# Side-chain changes in a nanobody against a bacterial replication protein

## The starting design

The target was a bacterial replication protein, or possibly one domain of it, and the binder was a 124-residue nanobody.

Target sequence: MAHAFGRYRNVFLSSAELAELQTELPSLWEHYIERLSEYMESSGKGYKNHVATIRRWANADKKKEEPPARNRDYSVEEGETI

Starting nanobody: EVQLVESGGGLVQPGGSLRLSCAASGRTFNTIFMGWYRQAPGKGRELVAGIATVGGNTGYADSVKGRFTISRDNAKNTLYLQMNSLRPEDTAVYYCAFEKLRGGRTIPSSPDYWGQGTLVTVSS

Residues are numbered sequentially along each chain, not by an antibody scheme. All structures and all gains, losses and ties reported here were computed, not measured.

The nanobody sat against the target's N-terminal strands and the loop between them. Binder I32 and F33 in CDR1 and E99 and P108 in CDR3 surrounded target R9. CDR3 also reached a target helix through T106 and I107, CDR2 met target N10 and E41, and framework residues E46 and L47 lay against the target's N-terminus. Each trial altered the parent sequence, meaning the best design so far, and was compared with it.

## CDR2 and the neighboring loops

Trial 1 made the change V54N in CDR2, where the valine rested against target E41. The variant ranked about level with the parent sequence and was not kept. Asparagine preserved the contact and added a hydrogen bond to E41, whose benefit may have been offset by the cost of shedding water from polar groups.

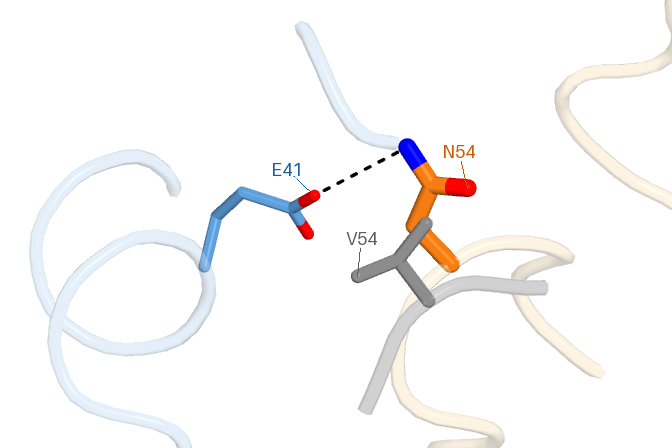
The V54N change beside target E41, with the old side chain in gray, the new one in orange and target residues in blue. Throughout, dashed lines are the polar contacts of just the one model drawn; the text follows the consensus of the predictions, so the two can differ.

Trial 2 combined I32V and G50R. Binder I32 lay against target Y8 and R9, while G50 only grazed target F12. Predicted affinity fell, and the pair was dropped. The complex could not be modelled reliably. Valine may have covered less of the target loop, or arginine may have crowded a space that suited glycine.

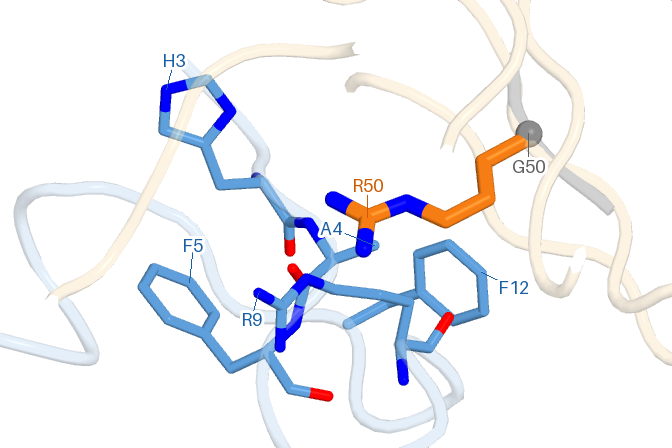
G50R, laid onto the parent's pose, with target H3, A4, F5, R9 and F12.

Trial 3 paired G59M, at another glycine skimming target F12, with I107V, at a CDR3 residue touching target F5 and W29. This variant ranked lower and was discarded. Its placement was uncertain, so added bulk at 59 and reduced hydrophobic contact at 107 both remained possible causes.

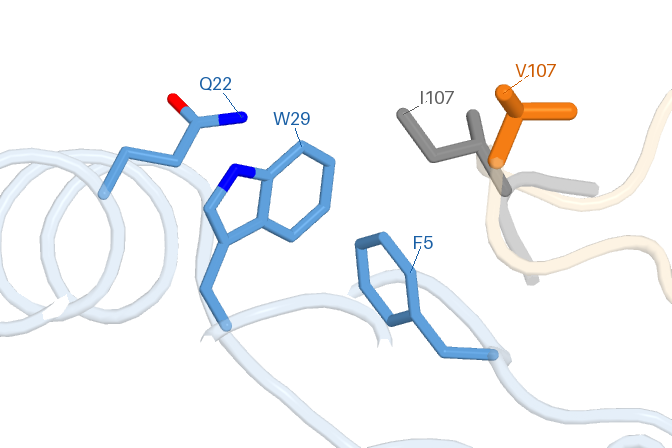
I107V with target F5, Q22 and W29.

## CDR3 at the target loop and helix

Trial 4 introduced L101R and R105G. Binder L101 had no consistent partner, and R105 made a backbone hydrogen bond to target R9. Predicted binding was stronger, and both changes entered the parent sequence. G105 kept that bond and added a main-chain bond to target G6, while R101 found no stable contact. Binder T106 gained contact with target W29, and I107 gained a backbone bond to R9 but left F5. Binder E99 lost its close packing with R9. Glycine may have let the loop settle against the target while removing a positive charge near R9, although neither change was tested alone.

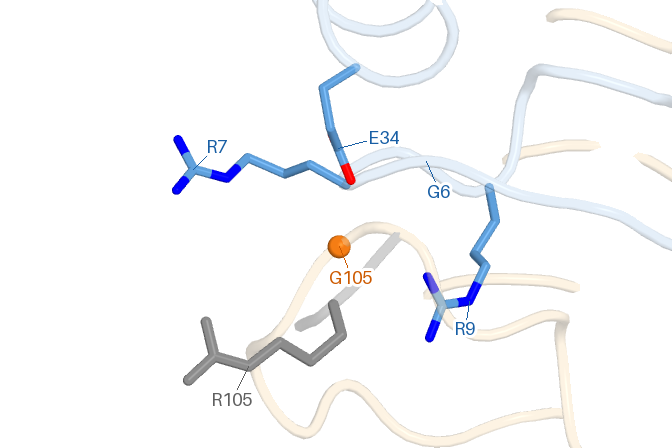
R105G with target G6, R7, R9 and E34.

In trial 5, G55A accompanied T106F. The backbone of binder G55 hydrogen-bonded to target E41, and T106 sat against target W29, E30 and I33 with hydrogen bonds to E30 and E34. Predicted affinity declined, so the parent sequence stood. No dependable structure emerged. Phenylalanine lacks the hydroxyl that suits those glutamates, a plausible cost, but the alanine may also have contributed.

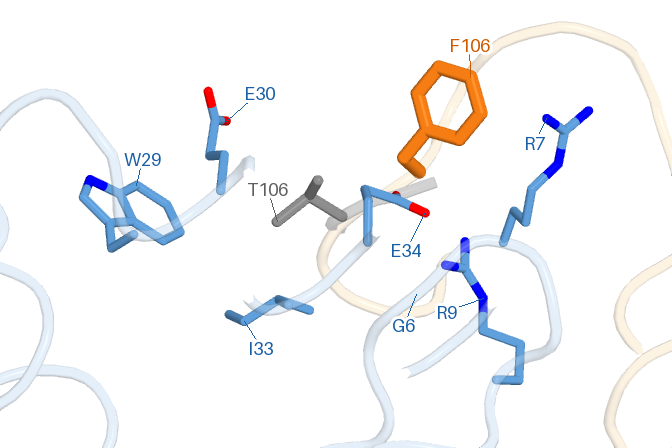
T106F with target G6, R9, W29, E30, I33 and E34.

## The target's N-terminal strands and R9

Trial 6 applied F33Y and G50S. Binder F33 contacted target A4, R9 and F12, and G50 lay at the edge of F12. The pair ranked far lower and was rejected. The binding mode was unresolved, but each change added a hydroxyl near F12, where there may have been little room and no polar partner.

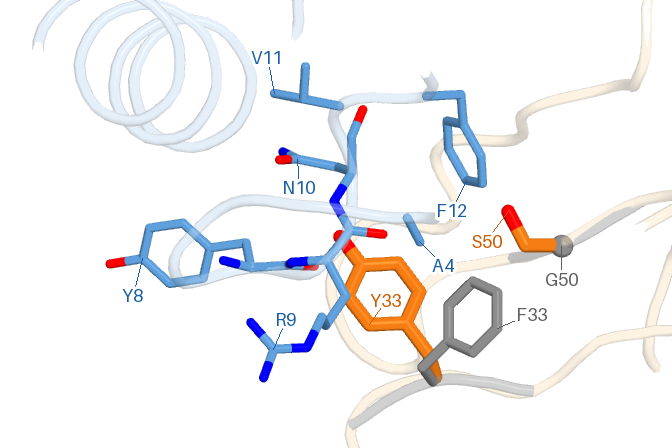
F33Y and G50S, laid onto the parent's pose, with target A4, R9, N10 and F12.

Trial 7 joined N57D to S109R. Binder N57 leaned on target N10, and S109 formed a main-chain hydrogen bond with target A4. Predicted binding was much weaker, and neither change was retained. With no trustworthy model, the cause was open: aspartate placed a charge at the interface, and arginine brought bulk and positive charge toward the region of target R9.

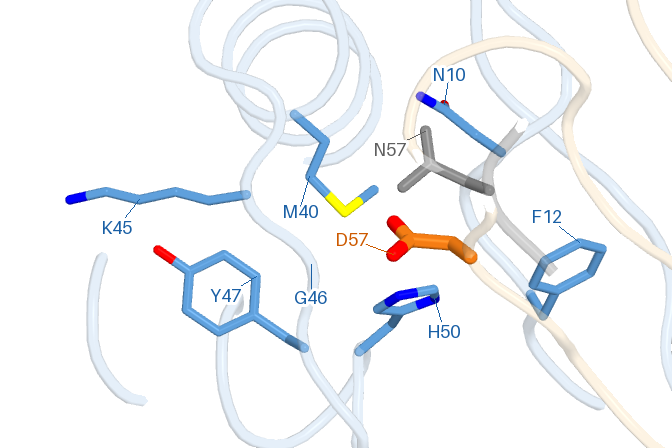
N57D with target N10, F12, K45, G46, Y47 and H50.

Trial 8 tested I32L and G105P. Binder I32 touched target R9, and the G105 backbone bonded to target G6 and R9. The variant ranked below the parent sequence and was set aside. It could not be positioned with confidence. Proline restricts the backbone and has no amide hydrogen, which could have disturbed these bonds, though leucine's different branching might also have mattered.

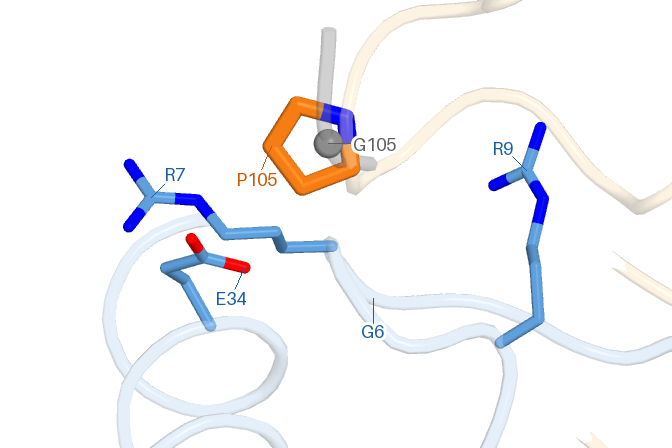
G105P with target G6, R7, R9 and E34.

Trial 9 changed only A52S, at an alanine resting on target N10. Predicted affinity fell, and alanine stayed. Serine still touched N10 but gained no hydrogen bond, suggesting that its hydroxyl went unrewarded. Binder T106 also lost a hydrogen bond to target E34, a distant effect that the local contacts did not explain.

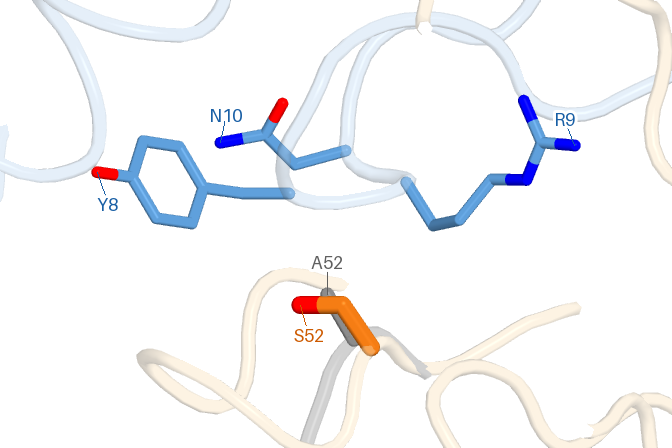
A52S with target Y8, R9 and N10.

Trial 10 combined T106F with S109G, replacing the threonine bonded to target E30 and E34 and the serine whose backbone paired with target A4. The result ranked far lower and was not carried forward. No reliable complex was obtained. Both variants containing F106 had lost ground, consistent with a need for a small polar residue there, although neither isolated it.

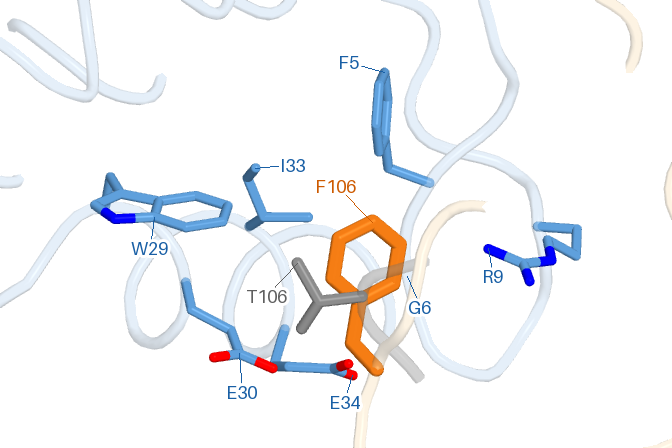
T106F with target F5, G6, W29, E30, I33 and E34.

Trial 11 paired E99Y with S109G. Binder E99 formed a salt bridge with target R9, and S109 had its main-chain bond to target A4. Predicted affinity rose sharply, and the variant became the parent sequence. Y99 lay against R9, while G109 lost the A4 bond and merely brushed R9. Binder N57 moved from target N10 to G46 and bonded to the Y47 backbone. Binder T106 exchanged contact with target W29 for a main-chain bond to G6, and V54 lost a contact with target Y8. An aromatic ring can stack on arginine, which may have outweighed the salt bridge, but the credit could not be divided. The result also pointed to F106 as the likelier liability in trial 10.

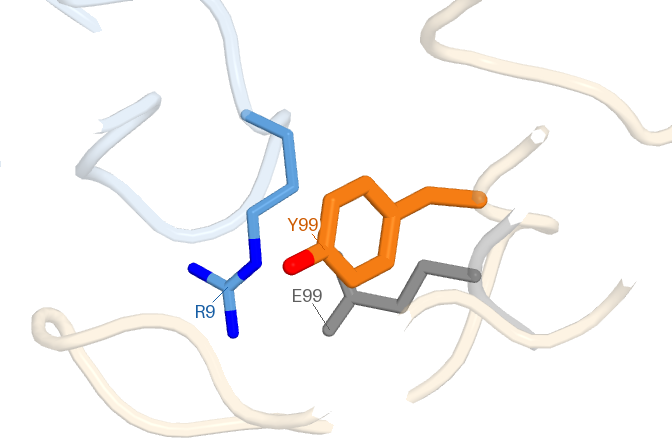
E99Y with target R9.

## The rim around target F12 and E41

Trial 12 brought in G59Y and R101W. Binder G59 was in marginal contact with target F12, and R101 by now lay against target Y8 and formed a salt bridge with E41. Predicted binding was far weaker, so both were discarded. Y59 reached target A2 and F12, and W101 touched target R7 and Y8, but the salt bridge disappeared, as did the contact of binder E46 with target M1. The new aromatic contacts apparently did not repay those losses.

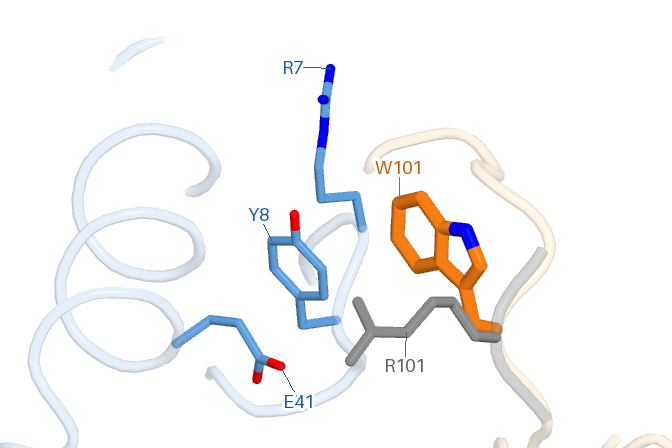
R101W with target R7, Y8 and E41.

Trial 13 made the single change G55S, where the glycine now just reached target G44. The variant ranked higher and was adopted. Serine lightly touched target M40, G44, K45 and G46. Binder N57 gained contact with target F12, and binder Y60 formed a main-chain bond with target M1 as E46 lost its contact there. The small polar side chain may have seated CDR2 better against this loop, though its own contacts were too faint to explain the gain clearly.

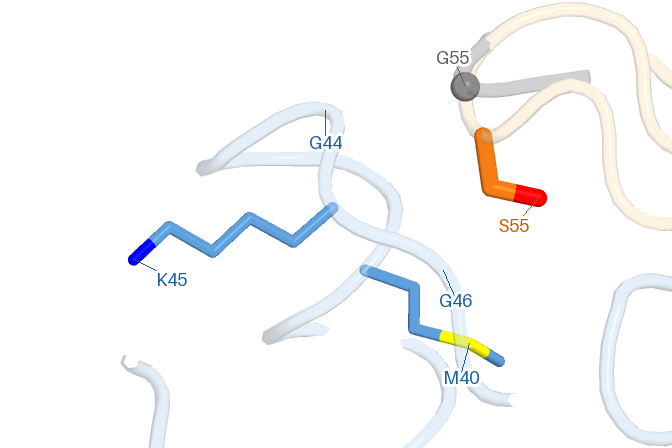
G55S with target M40, G44, K45 and G46.

## The CDR3 tip and flanking positions

Trial 14 introduced T106P and I107P. Binder T106 bonded to target G6, E30 and E34 and touched I33, while I107 nestled against target F5 and W29. Predicted affinity dropped steeply, and the parent sequence was retained. The model was unreliable, but consecutive prolines removed a hydroxyl and backbone hydrogen-bond donors and probably reshaped the loop.

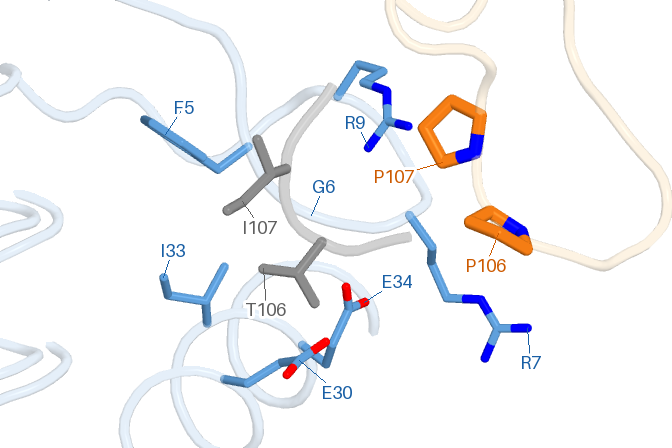
T106P and I107P, laid onto the parent's pose, with target F5, G6, E30, I33 and E34.

Trial 15 combined V54L, at the valine beside target E41, with G109F, at the glycine just within reach of target R9. The pair ranked much lower and was dropped. No convincing arrangement was found. Either larger side chain could have crowded the interface, and trial 7 had also fared poorly with a large residue at 109.

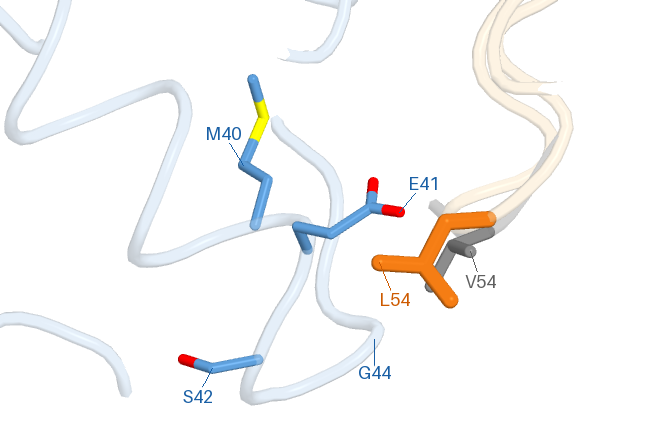
V54L, laid onto the parent's pose, with target M40, E41, S42 and G44.

Trial 16 made the changes G59L and Y99H. Binder G59 grazed target M1 and F12, and Y99 lay against target R9. Predicted binding was much weaker, and neither was kept. The complex was poorly defined. Histidine offered R9 a smaller, more polar ring, and leucine, like methionine and tyrosine before it, may have been too large for position 59.

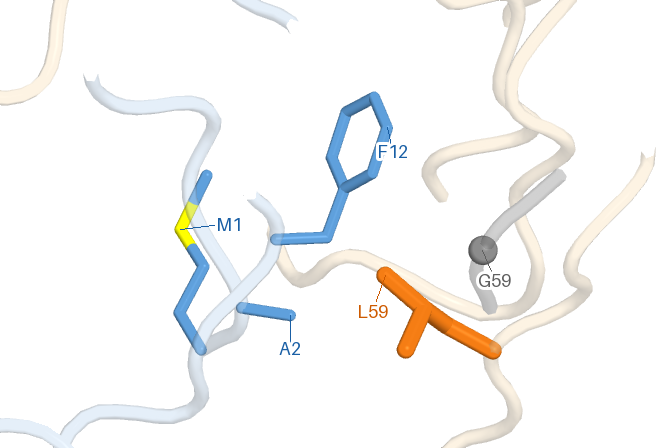
G59L with target M1, A2 and F12.

## The resulting interface

The best design came from trial 13 and carried G55S, E99Y, L101R, R105G and S109G. It ranked far above the starting design, and its interface was predicted with confidence.

Final nanobody: EVQLVESGGGLVQPGGSLRLSCAASGRTFNTIFMGWYRQAPGKGRELVAGIATVSGNTGYADSVKGRFTISRDNAKNTLYLQMNSLRPEDTAVYYCAFYKRRGGGTIPGSPDYWGQGTLVTVSS

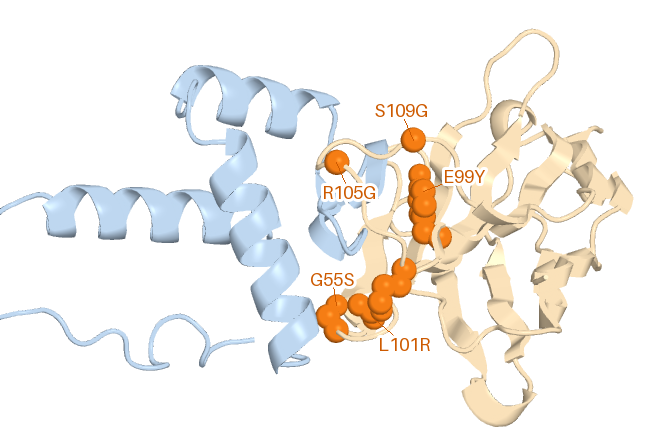
The final complex, with the target in pale blue, the binder in pale orange and side chains that differ from the start as orange spheres.

The predictions favored enclosing target R9 with hydrophobic and aromatic side chains: binder I32, F33, Y99 and P108. At the CDR3 tip they favored glycine at 105 for backbone bonding to the target loop, threonine at 106 for target E30 and E34, and isoleucine at 107 for target F5 and W29. Arginine at binder 101 supplied a countercharge for target E41. In CDR2, the preferred residues were compact: alanine at 52, valine or asparagine at 54, serine at 55, and asparagine at 57, bonded to the target Y47 backbone and H50. Framework L47 and Y60 held the target's N-terminus.

The predictions disfavored replacing the binder's glycines at 50 and 59, large side chains at 106 and 109, prolines at 105 to 107, and added hydroxyls at 33 and 52. Apart from A52S, these cautions came from paired changes, so they applied more firmly to the combinations than to any single residue.